# Mutating a minibinder against the proteinase inhibitor SMPI

A tryptophan near the C-terminus is the landmark of this site on proteinase inhibitor I36 SMPI, from Streptomycetaceae. The site also includes an exposed strand and several acidic residues.

Target sequence: MNRKRRRFVCALALTTSLLTAVAAPGASADTAAASACAPGQVCFWPSPGFAGAPMASFELADSNVEQCVSLPEGVDALSFANRMDRYVTMYQSRECATEGDFSTYPGEGVYVPDVPYTVRAFEIWEKP

Starting binder, 78 residues: QSSRSTIDVTNADGTIKRARIKKGETKTFRFGEGQPVEITANTGRTLEVIDGEKIFKLNDKEVIELIVLRLKLKFLLQ

This is the structural model for those sequences.
Amino acid sequence: MNRKRRRFVCALALTTSLLTAVAAPGASADTAAASACAPGQVCFWPSPGFAGAPMASFELADSNVEQCVSLPEGVDALSFANRMDRYVTMYQSRECATEGDFSTYPGEGVYVPDVPYTVRAFEIWEKP
Amino acid sequence: QSSRSTIDVTNADGTIKRARIKKGETKTFRFGEGQPVEITANTGRTLEVIDGEKIFKLNDKEVIELIVLRLKLKFLLQ
């Protein structure tokens, strides 16, 4: 087994393969969300497609981890980004009721430009 | 075990449903477009699940299997 410290071989070719996939348009919705929603945050927009600045943004804190966090009154999210390193459950219910729609999203840059249901609350899971 | 704190289900379509139930708590869950289920985390190793008129005493694995079946049936009926 060649401990690869070496030469520009297939490993570099694999990276160039990724570069060819990057031929996609530059100003994608994910790129715009990444500019407006900092790493370590979960961010919510009132319109699809991450339009403008997030209406609400949250960072992990003792006051919000493993708890139902309602979005502010009148804030109904139609797009969101999870840039935390935690799973986050998104609730249709502002009270995190499990009778409403809910789904759990992994962290590390999950971008949802068109939610399957209006999001009104969330819950951050401490363990992945 | 003595405290049922988390339900964590990954569906065939990749969607994830994670939810917390505390000991002594009853929650109603909608895991698909079917009838909602009530789940009560009792003392001991079992959960009480009310599905329509039927009442089941199930362990963690049996609850997950029930949820997966309901979501799978919805998926197949589309």

All structures and binding effects here come from computation, not experiment.

The binder's second strand runs along the target's Phe102 to Thr104 and reaches toward its Trp125, while the third meets the target's loop at Thr98 and Glu99. Each mutant is made from and compared with the incumbent, the best design so far. Mutated positions always belong to the binder.

## Leucine 69 to alanine

Leu69 sits in a loop with no lasting target contact. The mutant ranks about level with the incumbent and is not kept. Ala69 stays clear of the target too, and although the binder's Ile16 now packs against the target's Tyr87, the leucine seems dispensable.

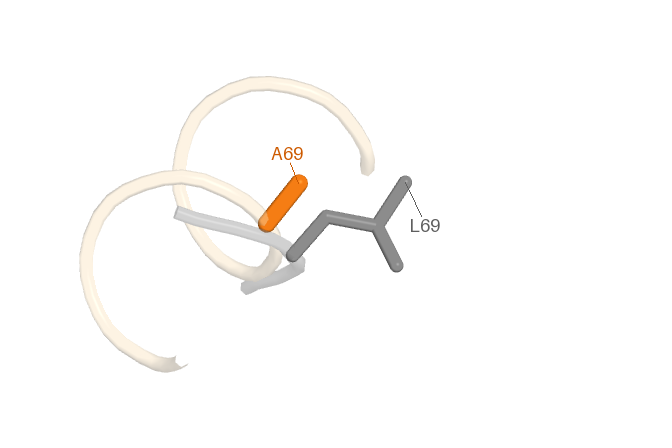
Leucine 69 to alanine, with the old side chain gray and the new one orange; target residues, blue in close-ups, are too distant to appear here. Each close-up shows one of several predicted models, with close polar atoms joined by dashes; the discussion ignores those that don't recur across predictions.

## Arginine 18 to leucine

Arg18, on strand 2, packs against the target's Tyr87, Thr104 and Trp125. Its backbone hydrogen-bonds to target Thr89 and Thr104, and its side chain to the backbone of target Lys127. Leucine is expected to reduce affinity greatly. No reliable pose emerges, probably because leucine lacks arginine's reach and polar tip.

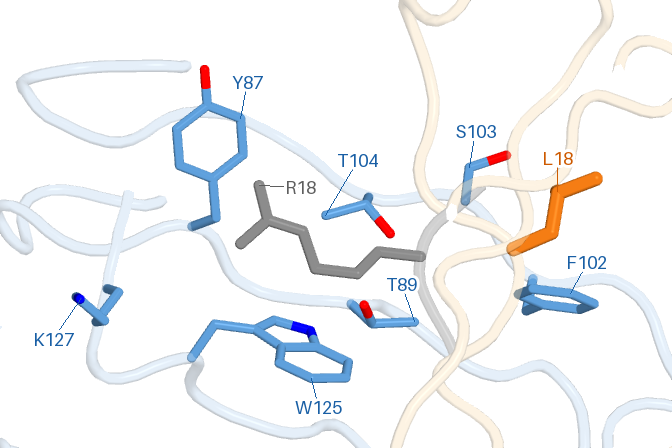
Arginine 18 to leucine, overlaid on the incumbent's pose near target Tyr87, Thr104, Trp125 and Lys127.

## Phenylalanine 31 to lysine

Phe31, in a loop, only grazes the target's Phe102. This mutant ranks worse. Lys31 makes no lasting contact, the binder's Thr28 and Arg30 lose hydrogen bonds to target Glu99, and its Arg18 leaves target Tyr87. The ring may help hold neighbouring residues in place.

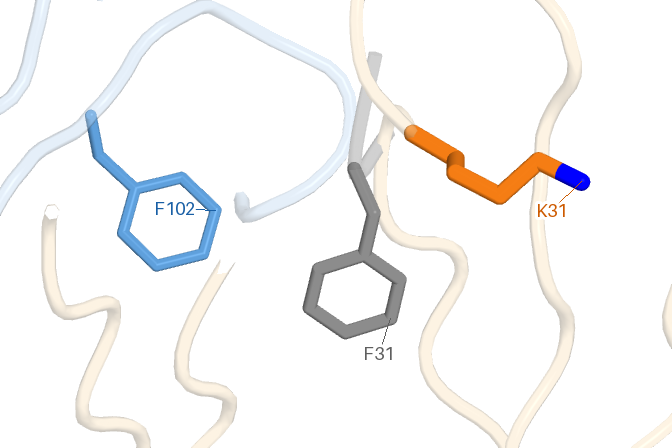
Phenylalanine 31 to lysine, beside target Phe102.

## Lysine 17 to valine and phenylalanine 29 to methionine

Lys17, on strand 2, lies against the target's Phe102 and hydrogen-bonds to its backbone. Phe29, on strand 3, packs against target Thr98 and Phe102. Together the mutations leave the binder far less likely to bind, by the model, and without a dependable pose. Both alter the surroundings of Phe102, but this mutant cannot separate their effects.

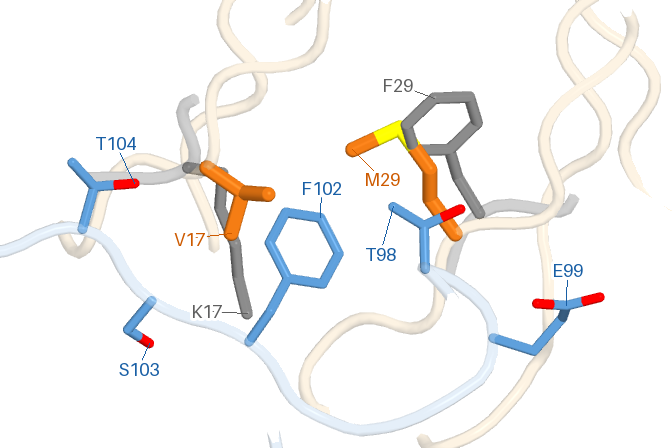
Lysine 17 to valine and phenylalanine 29 to methionine, overlaid on the incumbent's pose near target Thr98 and Phe102.

## Arginine 20 to glutamate

Arg20, on strand 2, forms salt bridges with the target's Glu66 and Glu123, hydrogen-bonds to the Glu66 backbone, and packs against Glu66 and Trp125. Reversing its charge ranks far worse, and the model finds no convincing placement. A carboxylate facing these glutamates would presumably turn attraction into repulsion.

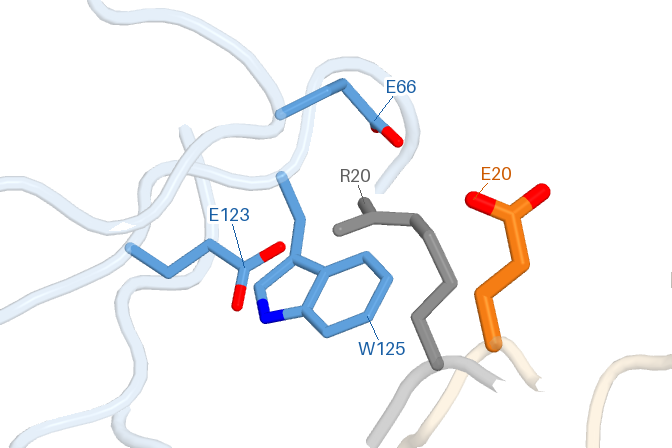
Arginine 20 to glutamate, overlaid on the incumbent's pose near target Glu66, Glu123 and Trp125.

## Arginine 18 to tyrosine

Tyrosine replaces the arginine that lies against the target's Tyr87, Thr104 and Trp125. A large loss of affinity is expected, and the pose becomes uncertain. Although a ring can pack against aromatic neighbours, it probably cannot mimic a flexible, charged side chain reaching the backbone of target Lys127.

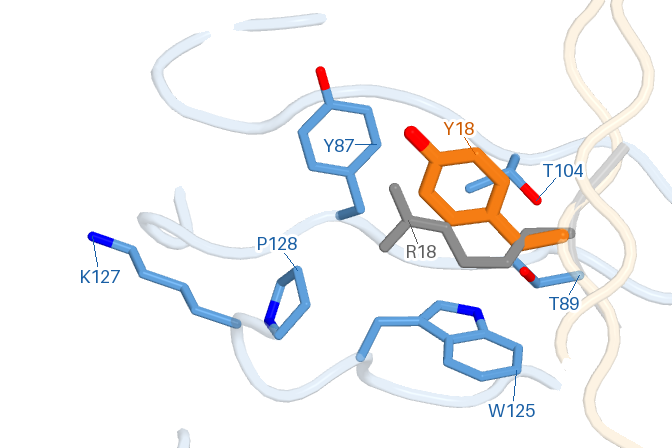
Arginine 18 to tyrosine, among target Tyr87, Thr104, Trp125 and Lys127.

## Lysine 27 to methionine

Lys27, on strand 3, just brushes the target's Thr98. With methionine, the binder is less likely to bind, by the model. Met27 brushes Thr98 too, and the binder's Ile16 gains contact with target Tyr87, so the contacts do not explain the decline.

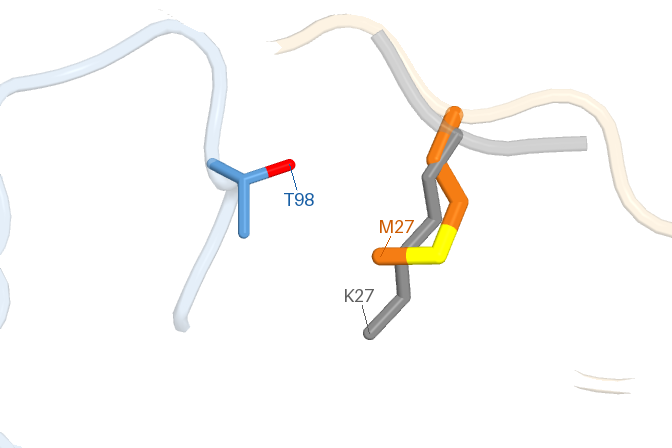
Lysine 27 to methionine, beside target Thr98.

## Lysine 27 to leucine

The same lysine, at the fringe of the target's Thr98, becomes a branched hydrophobic residue. The mutant ranks far worse and yields no trustworthy pose. Both replacements remove a positive charge, which may matter near the target's acidic loop, though no salt bridge supports that idea.

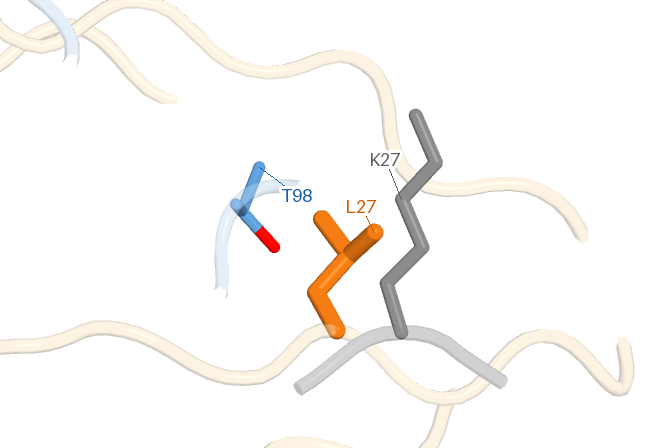
Lysine 27 to leucine, beside target Thr98.

## Phenylalanine 29 to tryptophan

This mutation enlarges the ring resting on the target's Thr98 and Phe102. It is expected to reduce affinity. Trp29 keeps both contacts, but the binder's Arg18 loses target Tyr87, while its Ile16 gains that contact and a hydrogen bond to target Thr104. The extra bulk may nudge the neighbouring strand.

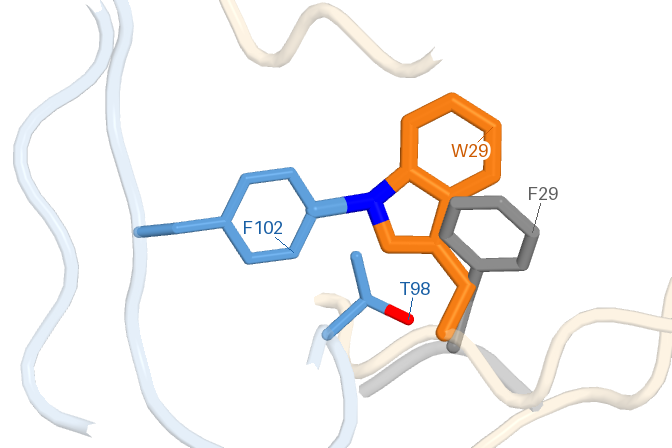
Phenylalanine 29 to tryptophan near target Thr98 and Phe102, with the old binder overlaid on the new pose.

## Arginine 18 to glutamate

An acid takes the place of the arginine that hydrogen-bonds to the backbone of target Lys127. By the model, binding becomes much less likely, with no credible pose. Glutamate is shorter and cannot donate a hydrogen bond to a backbone carbonyl, so polarity alone appears insufficient.

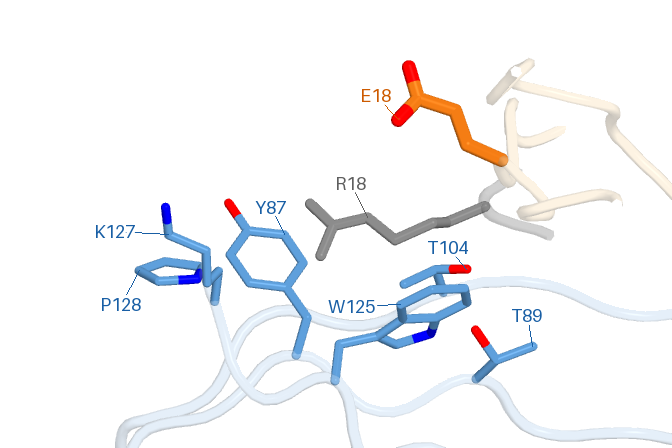
Arginine 18 to glutamate, overlaid on the incumbent's pose near target Tyr87, Thr104, Trp125 and Lys127.

## Arginine 18 to alanine

Alanine strips away most of the side chain packed against the target's Tyr87, Thr104 and Trp125. It ranks far worse, again without a reliable pose. Since a methyl group is unlikely to clash, the arginine probably contributes something that all these replacements lack.

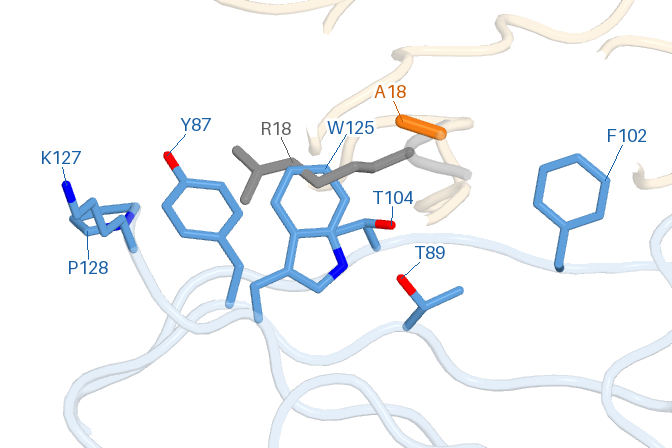
Arginine 18 to alanine, among target Tyr87, Thr104, Trp125 and Lys127.

## Arginine 30 to serine

Arg30, on strand 3, pairs backbone to backbone with the target's Thr98, packs against Glu99 and hydrogen-bonds to that glutamate's backbone. Expected affinity hardly changes, and the incumbent stays. Ser30 preserves all these interactions, suggesting that they do not require a long, charged side chain.

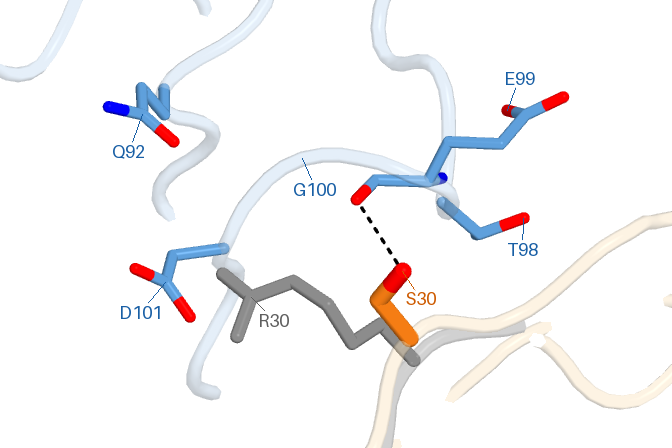
Arginine 30 to serine, along the target loop from Thr98 to Asp101.

## Lysine 17 to valine

This time the lysine that packs and hydrogen-bonds at the target's Phe102 is changed alone. The mutant is expected to reduce affinity sharply and has no dependable pose. Valine is therefore enough to account for the earlier double mutant's decline, probably because it is short and cannot supply the side-chain hydrogen bond.

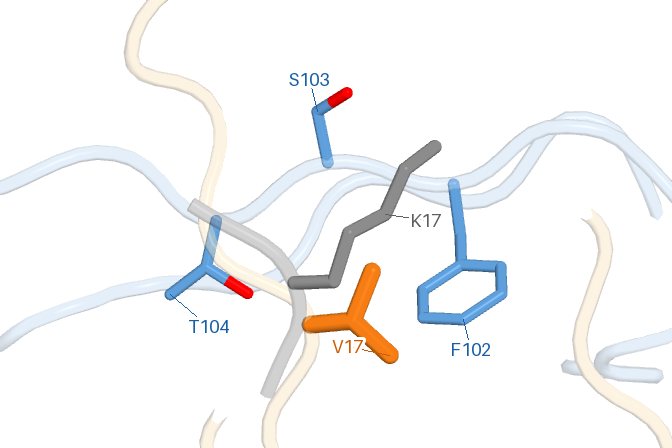
Lysine 17 to valine, overlaid on the incumbent's pose near target Phe102, Ser103 and Thr104.

## Phenylalanine 29 to leucine and lysine 57 to threonine

Phe29 packs against the target's Thr98 and Phe102, whereas Lys57, on strand 6, has no lasting target contact. The pair ranks better and becomes the incumbent.

Leu29 touches its partners only lightly, and Thr57 makes no steady contact. The binder's Arg30 gains packing against target Gly100 and Asp101, although it and the binder's Arg20 lose hydrogen bonds to the target backbone. A smaller residue at 29 may let the strand settle differently, but neither mutation can be credited alone.

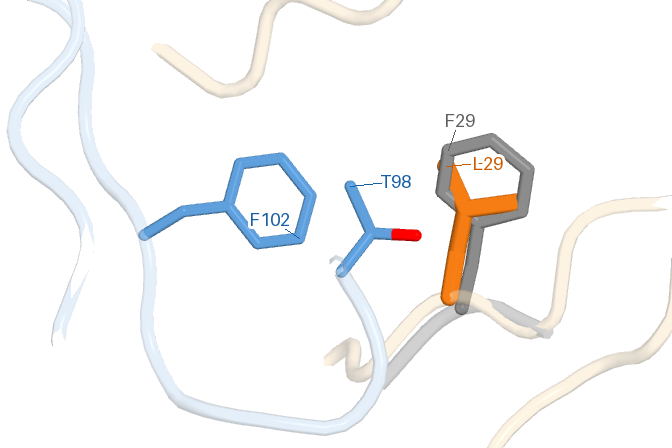
Phenylalanine 29 to leucine, beside target Thr98 and Phe102.

## Arginine 18 to tyrosine and leucine 29 to phenylalanine

In this incumbent, Arg18 packs against the target's Tyr87, Thr104 and Trp125, and Leu29 skims its Thr98 and Phe102. The double mutant is much less likely to bind, by the model.

Phe29 restores the closer packing, while Tyr18 contacts Thr104 and Trp125 but not Tyr87. The binder's Thr6 loses target Trp125, its Arg20 loses the salt bridge to target Glu123, and its Arg30 leaves target Gly100. Tyrosine's earlier result makes it the likelier cause, though it is not isolated here.

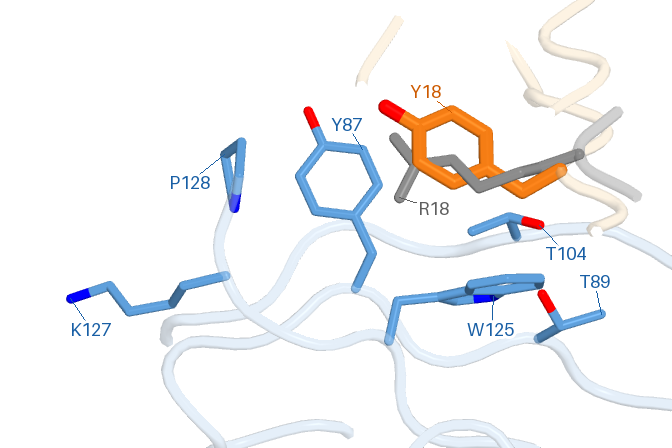
Arginine 18 to tyrosine, among target Tyr87, Thr104, Trp125 and Lys127.

## Threonine 10 to isoleucine

Thr10, on strand 1, has no steady contact with the target. Isoleucine is expected to enhance affinity and is carried forward. It makes no contact either, but the binder's Arg18 and Arg20 gain hydrogen bonds to the backbones of target Pro128 and Glu66, respectively, while its Thr28 loses backbone pairing with target Glu99. Isoleucine suits strands and may act by steadying the binder's sheet.

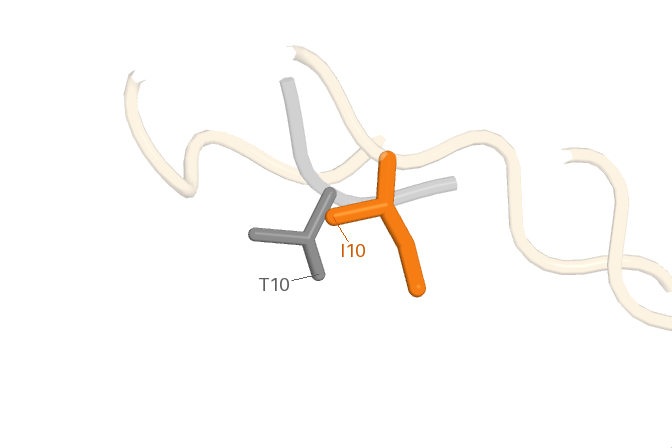
Threonine 10 to isoleucine, with no target residue close enough to draw.

## Lysine 27 to glutamine and arginine 30 to asparagine

Lys27 now packs against the target's Thr98. Arg30 pairs with the Thr98 backbone, lies along target Glu99 to Asp101 and forms a salt bridge with Asp101. The mutant ranks worse.

Gln27 only grazes Thr98. Asn30 keeps the backbone pairing and adds a hydrogen bond to the Glu99 backbone, but loses Asp101. Removing positive charge beside an acidic loop is a plausible cause, though either mutation could be responsible.

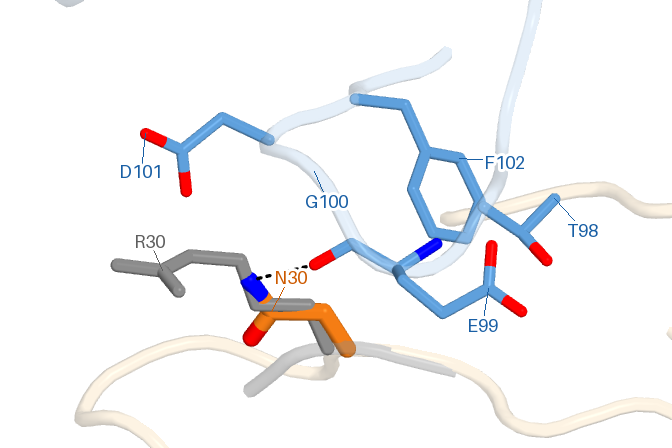
Arginine 30 to asparagine, along target Thr98 to Phe102.

## Leucine 71 to proline

Leu71 lies in a loop and makes no lasting target contact. With proline, the binder is far more likely to bind, by the model, and the mutant becomes the incumbent. Pro71 stays off the target, but the pose shifts and the binder's Lys72 comes to rest against target Glu99. Proline may restrain the loop in a useful shape, although the new contact alone hardly explains so large a gain.

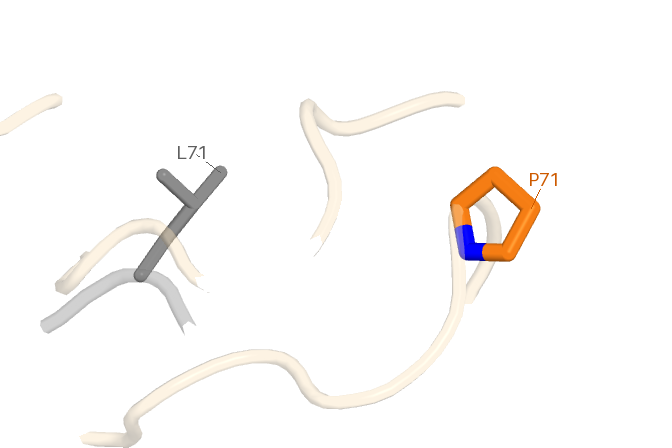
Leucine 71 to proline, with the old binder overlaid on the new pose and no target residue close enough to draw.

## Glutamate 38 to alanine

Glu38, on strand 4, forms a salt bridge with the target's Arg7. Alanine is expected to reduce affinity. The bridge disappears and the pose shifts, with the binder's Arg4 replacing its Arg20 as the salt-bridge partner of target Glu66. Glu38 probably helps anchor the target's basic N-terminal segment.

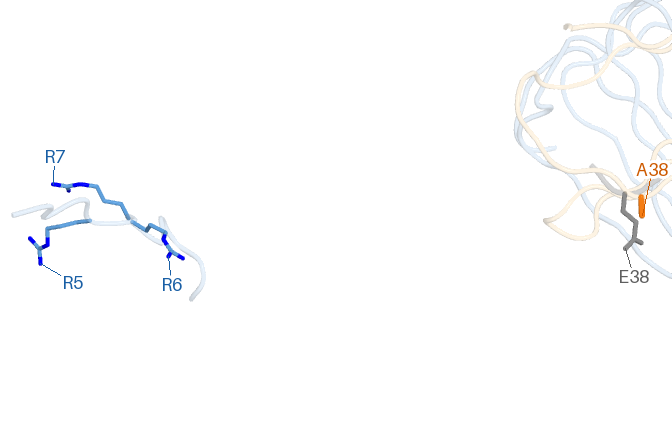
Glutamate 38 to alanine, near target Arg5, Arg6 and Arg7.

## The best design and what the target wants

The best design carries threonine 10 to isoleucine, phenylalanine 29 to leucine, lysine 57 to threonine and leucine 71 to proline. It ranks far better than the start, and its predicted interface is confident.

Final binder: QSSRSTIDVINADGTIKRARIKKGETKTLRFGEGQPVEITANTGRTLEVIDGEKIFTLNDKEVIELIVLRPKLKFLLQ

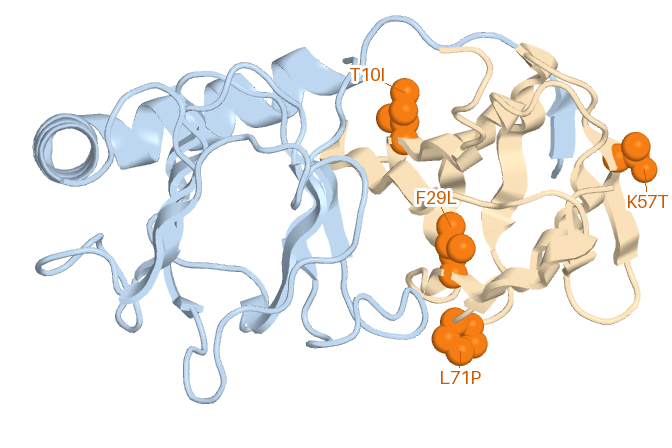
The final complex, with the target pale blue, the binder pale orange and the mutated side chains as orange spheres.

The predictions favor long, positively charged side chains on the binder's second strand. Keep Lys17 against target Phe102, Arg18 along target Thr104 and Trp125 toward the C-terminal backbone, and Arg20 at target Glu66 and Glu123. Avoid valine at 17, an acid at 20, and small, hydrophobic, aromatic or acidic replacements at 18.

Along the target's loop from Thr98 to Asp101, the model prefers lysine at binder position 27 and phenylalanine over lysine at 31. Position 29 suits a moderate hydrophobic residue: leucine advances alongside Thr57, while tryptophan ranks worse. Position 30 tolerates serine in the starting design, but its arginine later reaches target Asp101.

The target's basic N-terminus appears to want acids and backbone partners. Binder Glu38 meets target Arg7, and the mutation to alanine supports keeping it. In the final model, binder Glu62 and Glu65 also form salt bridges with target Lys4 and Arg3, respectively, though neither was mutated.

The predictions also favor Ile10 and especially Pro71 in the binder. Neither touches the target steadily, so the shape supporting these contacts probably deserves as much attention as the contacts themselves.